Student: Which surface of this DUF7683 domain-containing protein, from a Pyrinomonadaceae bacterium, does the antibody Fv cover?
Target: MSNSQITETISATPGVALVERVMTVFDNETERLVTEYPLDSFDLKDFKHQFAVTDDDDPLMYNVYPVAPKDGGFVSKYLNGEVVFDFDKNAYFIECYDAG
Starting design: VH: DVQLVESGGGLVQPGGSRKLSCAASGFDDGDDRMHWVRQAPEMGLEWVAYIRLLGGRPYYGDTVKGRFTISRDNPKNTLFLQMTSLRSEDTAMYYCARYDNDTRRGGRHFEYWGQGTSVTVSS VL: NIMLTQSPSSLAVSAGERVTMSCKSTQSLFNNYYGQHLLAWYQQKPGQSPKLLIYWASTRASGVPDRFTGSGSGTDFTLTINSVQPEDLAVYYCHQSFHGNTFGGGTKLEIK

Predicted structure:
């Protein structure tokens, strides 16, 4: 059982509607997008717990959630490669895109 | 002045390929999402794809996924749509479109549209 | 996928009349970070590219006459033209950008 968690973003294939779960990076001065990183092996339950997302409001976590410094360690576990957080320079957000 | 100018359309046989271009000018930070939107004859609008500059993955609508590739040449501020395995239902006017503002405070609405370039897939 | 259903598919009115048209979404379009509904309306006149009329459900784009009014919230949205003019002959599309990008099927407005 492990993972019939079919509603989460993961592999490119099941035949269901897929999402891409990303962390976006915005420059604090310009407010423009700098880059984004895919969240590898996104776990919906763990993210909802970490970001205090309730089923009443956003059951699939489609909305936008800021990453605070206290969340950095958690989010880092889902980032491939090295990401160095610099909260003085950038703002970071958990977002969800329709992957088609 | 902000402009989006598409080119590269024309007549193509089923199964063929074609590459569309969209030249963008008048934008001062070229890292916003750029989109393709199409409209088949006598039909409504259908979103096709978008891409961002850095770290951005391309995203595709279901009807074109696996057949179309969106890309950018950032020094030239040009958006491309490489189409392959073309079918008759891909016949459409193809528009390049862009949001007014893609900041944290900006909306996600298509303020800028090109004039379109027509692709006809016919034997 | 978020789907948008527009109604009516077409209508014809005389100049000066009030027109309303509907756009309904399969789920809420309210984005909590923007504090806005991510729904827009576009006008497409014959032979032309689409033109933005309304964004965030009710904000008029620059240069759009105030006879065009957007309203609604959640899943139900309305475009109203208070006194239709001959130049308003067009197809009107709603568009959501809350999750993915989806257009409604359009409402064709004809002027008698």
């Amino acid at each position: 059982m492990s993972n019939s968690q079919i509603t989460e973003t993961i592999s490119a294939t099941p035949g269901v509607a897929l999402v891409e779960r990303v962390m976006t990076v915005f420059d604090n001065e310009t407010e423009r997008l700098v880059t984004e990183y895919p969240l590898d092996s996104f776990d919906l339950k763990d993210f909802k717990h970490q970001f205090a997302v309730t089923d009443d409001d956003d059951p699939l976590m489609y909305n936008v959630y800021p990453v605070a410094p206290k969340d950095g360690g958690f989010v880092s576990k889902y980032l491939n490669g090295e990401v160095v957080f610099d909260f003085d320079k950038n703002a970071y957000f958990i977002e969800c895109y329709d992957a088609g | 002045d902000v402009q989006l100018v598409e080119s590269g359309g024309g007549l193509v046989q089923p199964g063929g390929s074609r590459k569309l271009s969209c030249a963008a000018s008048g934008f001062d930070d070229g890292d916003d999402r750029m989109h393709w939107v199409r409209q088949a004859p006598e039909m409504g609008l259908e979103w096709v794809a978008y891409i961002r500059l850095l770290g951005g993955r391309p995203y595709y609508g279901d009807t074109v996924k696996g057949r179309f590739t969106i890309s950018r040449d950032n020094p030239k501020n040009t958006l491309f749509l490489q189409m392959t395995s073309l079918r008759s239902e891909d016949t459409a006017m193809y528009y390049c479109a862009r949001y007014d503002n893609d900041t944290r405070r900006g909306g996600r609405h298509f303020e800028y549209w090109g004039q379109g370039t027509s692709v006809t897939v016919s034997s | 996928n978020i789907m948008l259903t527009q109604s009516p598919s077409s209508l014809a009115v005389s100049a000066g009349e009030r027109v309303t048209m509907s756009c309904k979404s399969t789920q809420s379009l309210f984005n909590n970070y923007y504090g806005q509904h991510l729904l827009a309306w576009y006008q497409q006149k014959p032979g032309q590219s689409p033109k933005l009329l309304i964004y965030w459900a009710s904000t008029r784009a620059s240069g759009v006459p105030d006879r065009f009014t957007g309203s609604g919230s959640g899943t139900d949205f309305t475009l109203t033209i208070n006194s239709v003019q001959p130049e308003d002959l067009a197809v009107y599309y709603c568009h959501q950008s809350f999750h993915g990008n989806t257009f409604g099927g359009g409402t064709k407005l004809e002027i008698k």

Tutor: It covers several strands and neighbouring loops, mixing acidic residues (E20, E31, E36, E95) with aromatic ones (F26, Y62, F93, Y97). Numbering is sequential along each chain; binder residues are marked VH or VL, and the rest are the target's. All structures and binding changes here are computed, not measured.

Student: The first trial changes VH D to I at position 29 and G to R at position 56. VH D29 grazes R32, and VH G56 has no steady contact. Is predicted binding worse or better?

Tutor: Most likely neither. VH R56 forms a salt bridge with E20 and rests against P38, while VH I29 makes no lasting contact. The starting design remains the running best.

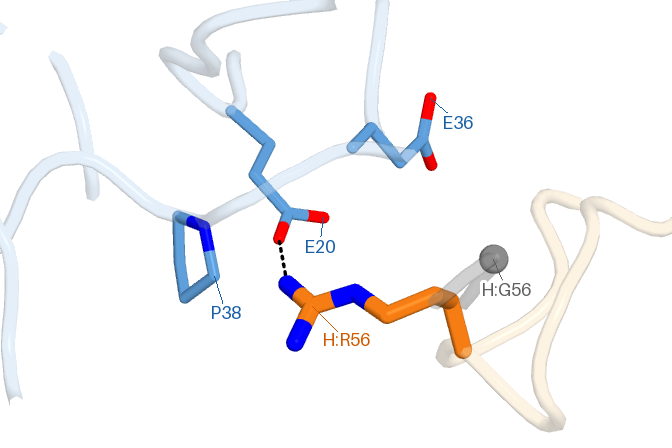
VH G to R at position 56 near E20, E36 and P38, with old side chains gray, new ones orange and target residues blue. Each close-up shows one of several predicted models, with close polar atoms joined by dashes; the description keeps to bonds found in a majority of the models.

Student: VL N32 hydrogen-bonds to N63 through its backbone, and VL Y33 lies against V64 and F93. True or false: N to T at position 32 with Y to Q at position 33 would cost binding.

Tutor: False; predicted binding is retained. VL T32 adds hydrogen bonds to N63 and the V64 backbone, and VL Q33 still meets V64 and F93. Neither change is kept.

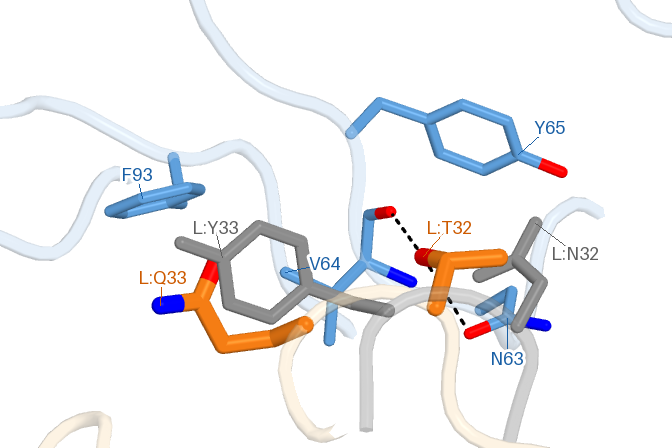
VL N to T at position 32 and Y to Q at position 33, with N63, V64 and F93.

Student: VH N101 has no stable contact, and VL N31 brushes N63 and V64. Would VH N to E at position 101 with VL N to E at position 31 bind less well than the running best?

Tutor: No, it is predicted to bind better, and both carry forward. VH E101 pairs with positively charged R32. VL E31 settles against N63 and V64, hydrogen-bonding to the V64 backbone. Either could be responsible.

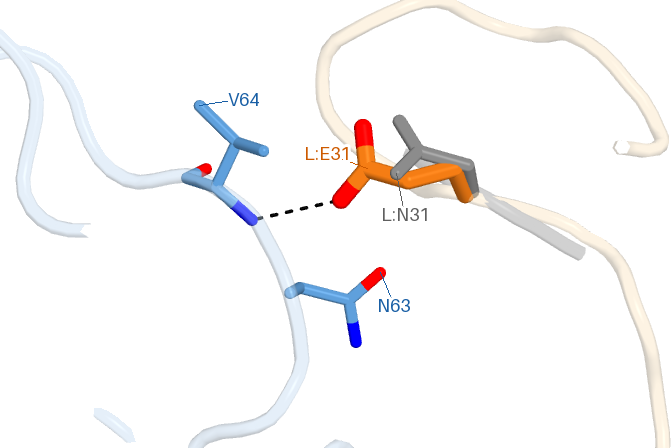
VL N to E at position 31, beside N63 and V64.

Student: VH R57 now skims E20, and VL Y33 contacts V64, P66 and F93. State whether VH R to K at position 57 with VL Y to F at position 33 is favourable or unfavourable.

Tutor: Neither; it looks neutral in the model and is dropped. VH K57 leans on E20, and VL F33 keeps V64 and F93. Both preserve much of the original chemistry, although the VH E101 salt bridge disappears.

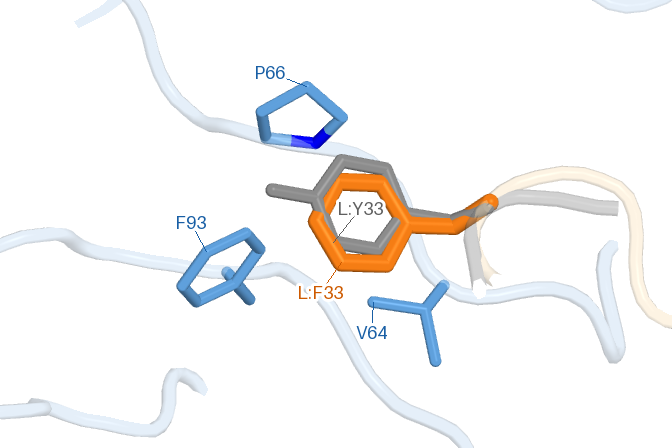
VL Y to F at position 33, with V64, P66 and F93.

Student: Quick question: do VH L to V at position 54 and VL N to K at position 32 improve binding? VH L54 has no steady partner, and VL N32 sits against N63.

Tutor: Yes, predicted binding goes up, and both join the running best. VH V54 nestles against V34 and T35. VL K32 keeps the backbone bond to N63 and reaches D57 for a salt bridge. Closer packing and charge pairing could each contribute.

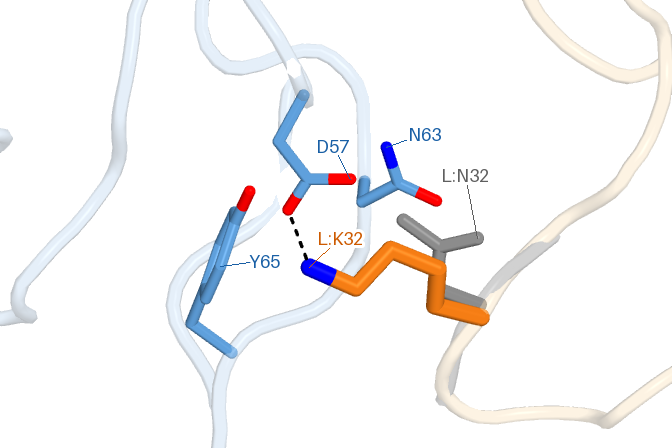
VL N to K at position 32, with D57, N63 and Y65.

Student: VH R52 touches L33, salt-bridges E36 and hydrogen-bonds to Y97; VL G100 hardly reaches D98. Does binding get worse or better with VH R to V at position 52 and VL G to D at position 100?

Tutor: Worse, most likely, so both are discarded. VH V52 touches E36 but cannot make either polar bond, and VL D100 puts a negative charge beside D98. Lost attraction and added repulsion are both plausible causes.

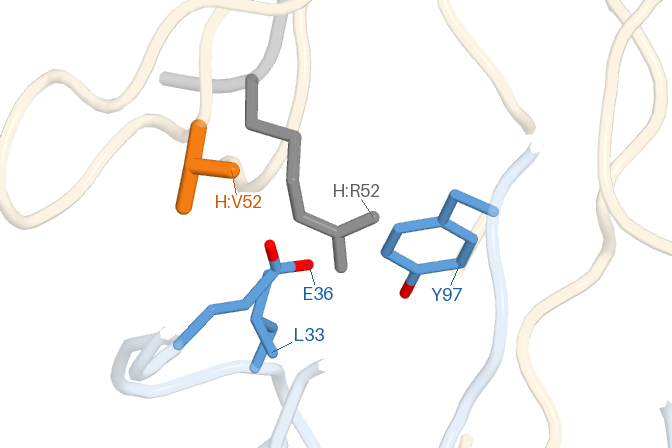
VH R to V at position 52, with L33, E36 and Y97.

Student: VL E31 contacts N63 and hydrogen-bonds to the V64 backbone. True or false: E to Q at position 31 alone would cost binding.

Tutor: False; the model retains binding. Glutamine makes the same contacts, suggesting that the negative charge is unnecessary here. VL E31 stays.

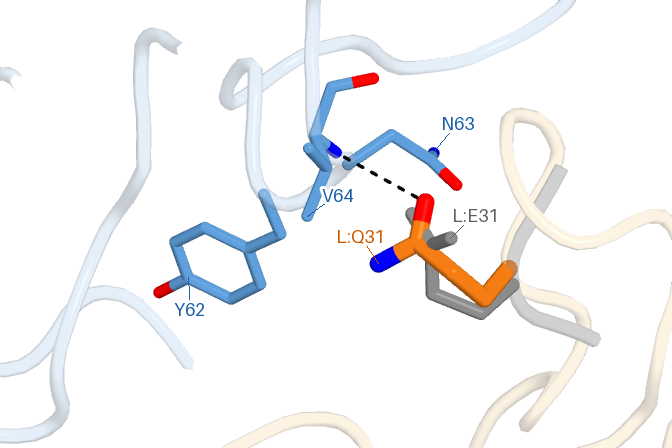
VL E to Q at position 31, with Y62, N63 and V64.

Student: VL F30 makes only a glancing contact with N63. Would F to T at position 30 bind less well than the running best?

Tutor: Yes, far less well by prediction, so VL F30 stays. Threonine grazes N63 too, and the contacts do not explain the drop. The ring may support the shape of its own loop, CDR-L1.

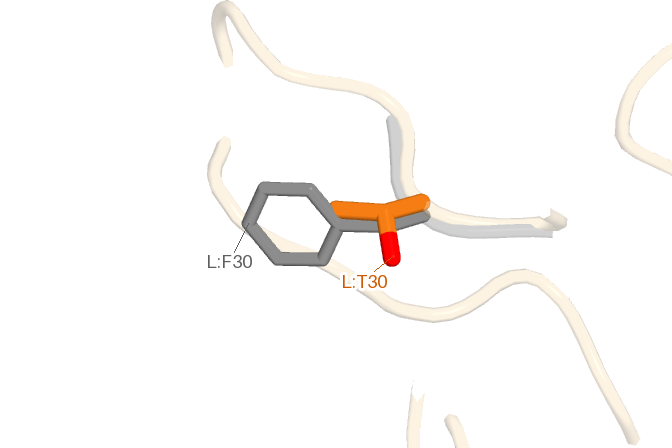
VL F to T at position 30, with no target residue close enough to draw.

Student: Take VH Y to R at position 59 and R to K at position 105, plus VL F to H at position 30 and K to Q at position 32. VH Y59 hydrogen-bonds to E20 and E36 and lies against Y97; VL K32 bridges to D57; VH R105 and VL F30 skim E31 and N63, respectively. Favourable or unfavourable?

Tutor: Strongly unfavourable in the model; none is kept. VH R59 salt-bridges E20 and E36, but VH R52 loses its bridge, and VH K105 still only skims E31. VL H30 hydrogen-bonds to D57, while VL Q32 abandons D57 and N63 for the A52 and T54 backbones. Losing VL F30 is again suspect, though not isolated.

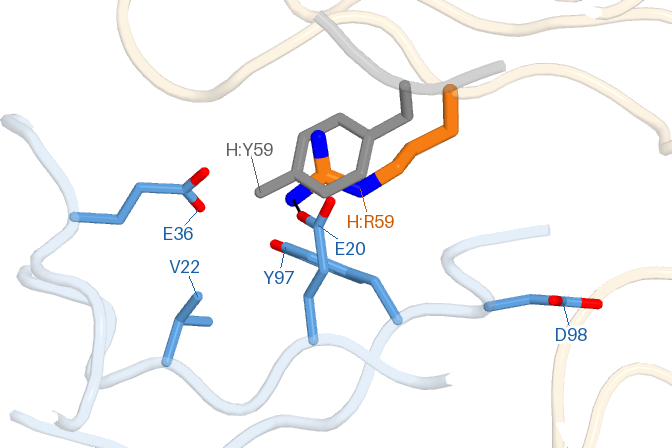
VH Y to R at position 59, with E20, E36 and Y97.

Student: Does binding improve with VH G to T at position 30, plus VL Y to F at position 33, Y to R at position 34 and F to Y at position 98? VH G30 has no steady contact. VL Y33 covers V64, P66 and F93, VL Y34 brushes V64, and VL F98 meets Y62 and N63.

Tutor: No, it is predicted to bind worse and is set aside. VH T30 grazes R32, VL F33 keeps its partners, and VL Y98 adds a hydrogen bond to N63. VL R34 holds no contact, and its neighbours lose some packing, so CDR-L1 may be disturbed.

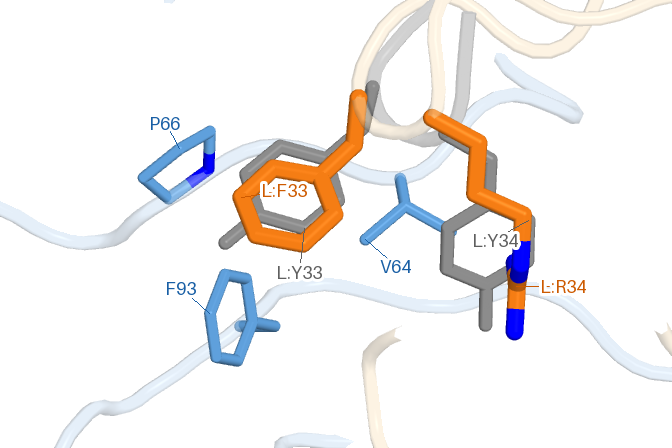
VL Y to F at position 33 and Y to R at position 34, with V64, P66 and F93.

Student: VH G55 makes no lasting contact. Does binding get worse or better with G to R at position 55?

Tutor: Better, most likely, and it enters the running best. VH R55 salt-bridges both E20 and E36 and lies along P38. This change is isolated, and a long positive side chain appears well matched to that acidic pair.

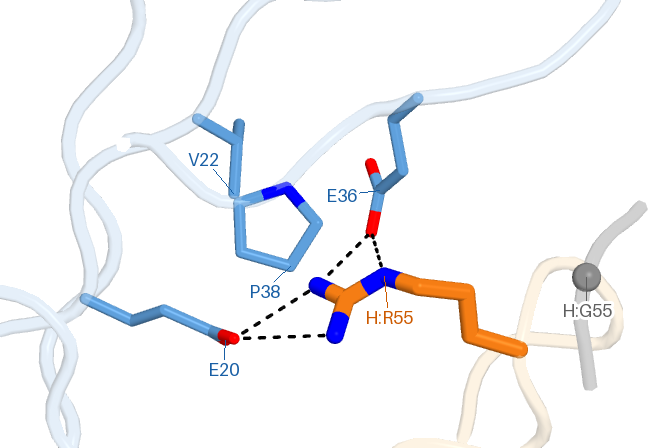
VH G to R at position 55, with E20, E36 and P38.

Student: Consider VH D to S at position 31, G to N at position 56 and D to P at position 100, with VL H to L at position 99. Of those VH residues, only D31 even grazes the target, at R32; VL H99 contacts Y62 and D98. True or false: this costs binding.

Tutor: False; it gains predicted binding, and all carry forward. VL L99 adds a hydrophobic contact with V19. The new VH residues have no steady contacts, but VH E101 regains R32 and VH D102 forms a backbone hydrogen bond with L33. Proline might steady CDR-H3, though the credit cannot be divided.

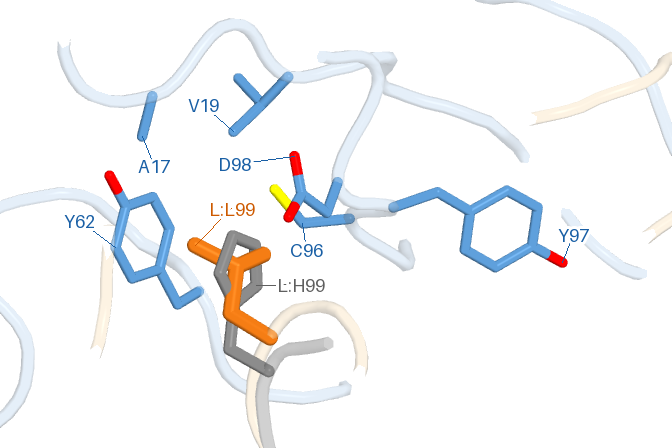
VL H to L at position 99, with V19, Y62 and D98.

Student: VH Y59 hydrogen-bonds to E20 and rests on Y97 and A99. VH R104 lies across F26, A91 and F93, hydrogen-bonding to N28 and the E31 backbone. Would Y to R at position 59 with R to K at position 104 bind less well?

Tutor: Yes, less well in the model, so neither stays. VH R59 salt-bridges E20 but gives up Y97 and A99; VH K104 loses N28 and A91. Positive charge apparently cannot replace that fit.

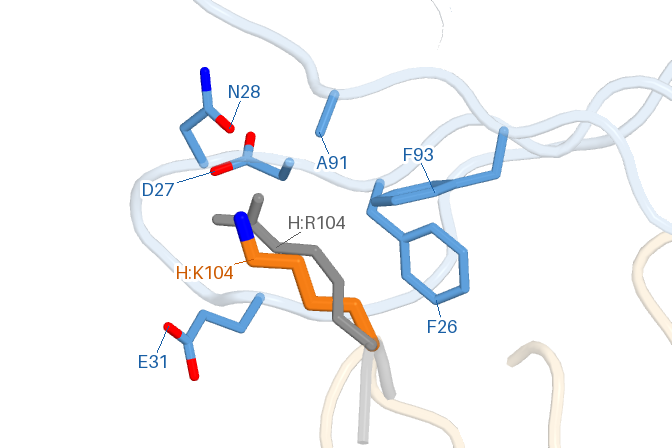
VH R to K at position 104, with F26, N28, E31 and F93.

Student: VH R52 holds E36 and Y97, and VH R104 spans F26 and F93. State whether R to G at position 52 with R to K at position 104 is favourable or unfavourable.

Tutor: Unfavourable by prediction; both are dropped. VH G52 scarcely reaches E36, and VH K104 leaves the aromatics to salt-bridge E31. VH R33 picks up E36 and Y97, seemingly without making up the loss.

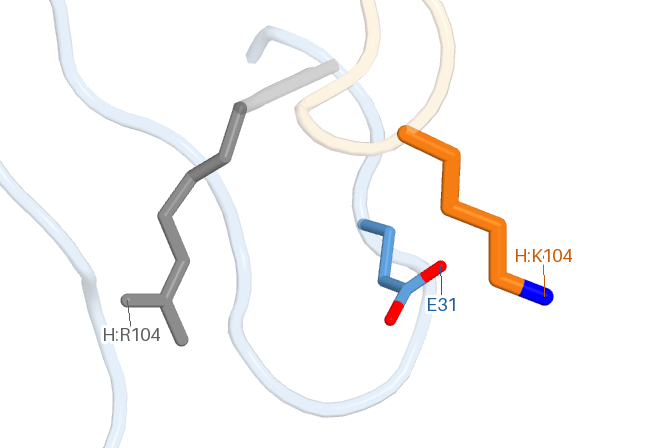
VH R to K at position 104 near E31, with the old binder laid onto the new pose.

Student: Do VH R to K at position 52 and VL E to L at position 31 improve binding? The old residues bond to E36 and Y97, and to the V64 backbone, respectively.

Tutor: No, predicted binding stays about the same, and the running best stands. VH K52 preserves both bonds, as valine and glycine cannot. VL L31 touches V64 without the hydrogen bond, which may therefore be dispensable.

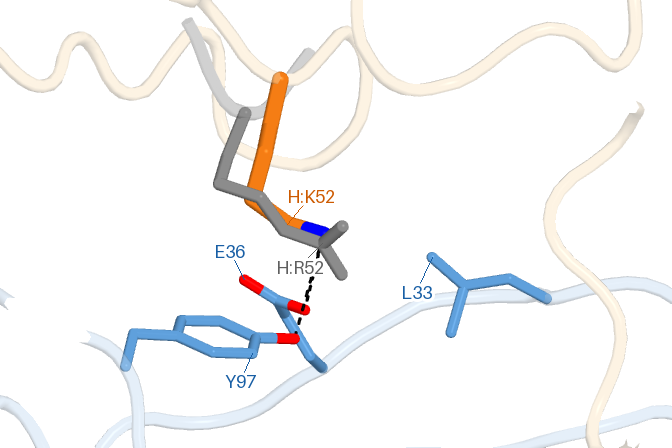
VH R to K at position 52, with L33, E36 and Y97.

Student: VH R55 bridges E20 and E36, and VH D102 lies against L33 with a backbone bond. Is binding worse or better with R to Y at position 55 and D to G at position 102?

Tutor: Worse, most likely; neither is kept. VH Y55 retains P38 and hydrogen-bonds to the E36 backbone, but the salt bridges vanish. Flexible VH G102 loses the bond to L33. Either loss could matter.

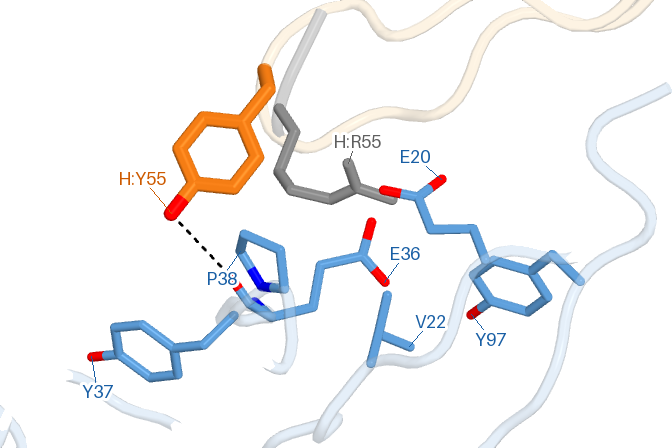
VH R to Y at position 55, with E20, E36 and P38.

Student: VH R104 contacts F26, N28, E31, A91 and F93; VL E31 contacts N63 and V64. True or false: VH R to I at position 104 with VL E to Y at position 31 costs binding.

Tutor: True, predicted binding is lost, and both are discarded. VH I104 keeps the aromatics but misses N28 and A91. VL Y31 trades N63 and the V64 backbone bond for a hydrogen bond to E95. Every replacement of VH R104 fares worse, though always alongside another change.

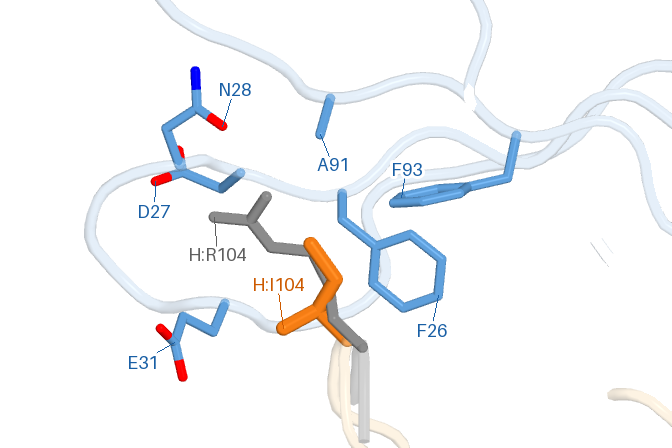
VH R to I at position 104, with F26, N28, E31 and F93.

Student: Which design is best overall?

Tutor: The one from the twelfth trial, predicted to bind far better than the start, with a confidently modelled interface.
Final design: VH: DVQLVESGGGLVQPGGSRKLSCAASGFDDGSDRMHWVRQAPEMGLEWVAYIRLVRNRPYYGDTVKGRFTISRDNPKNTLFLQMTSLRSEDTAMYYCARYPEDTRRGGRHFEYWGQGTSVTVSS VL: NIMLTQSPSSLAVSAGERVTMSCKSTQSLFEKYYGQHLLAWYQQKPGQSPKLLIYWASTRASGVPDRFTGSGSGTDFTLTINSVQPEDLAVYYCHQSFLGNTFGGGTKLEIK

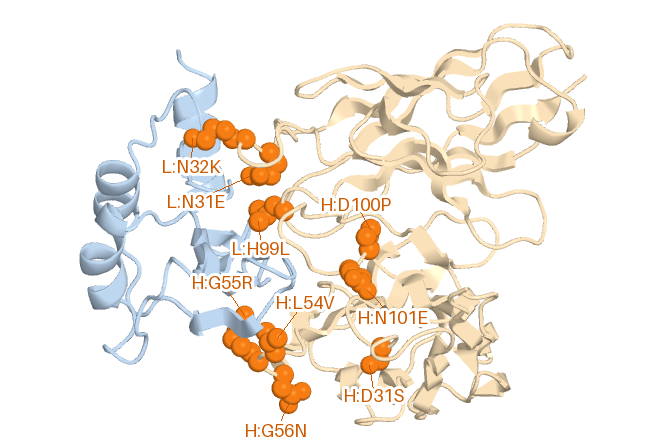
The final complex, with the target pale blue, the binder pale orange and side chains that differ from the start as orange spheres.

Student: What does this target want from a binder?

Tutor: The predictions favour long positive side chains facing E20 and E36: arginine at VH 55, and arginine or lysine at VH 52. They favour keeping VH Y59 against Y97, VH R104 across F26 and F93, and VH D102 along L33. Helpful combinations include VH E101 opposite R32, VL K32 opposite D57, and hydrophobic VH V54 and VL L99 against T35 and V19. VL 31 and 33 tolerate some variety.

They argue against replacing VL F30 despite its slight contact and, less certainly, against shortening VH 52 or placing an acid beside D98. An extra salt bridge alone does not guarantee better predicted binding.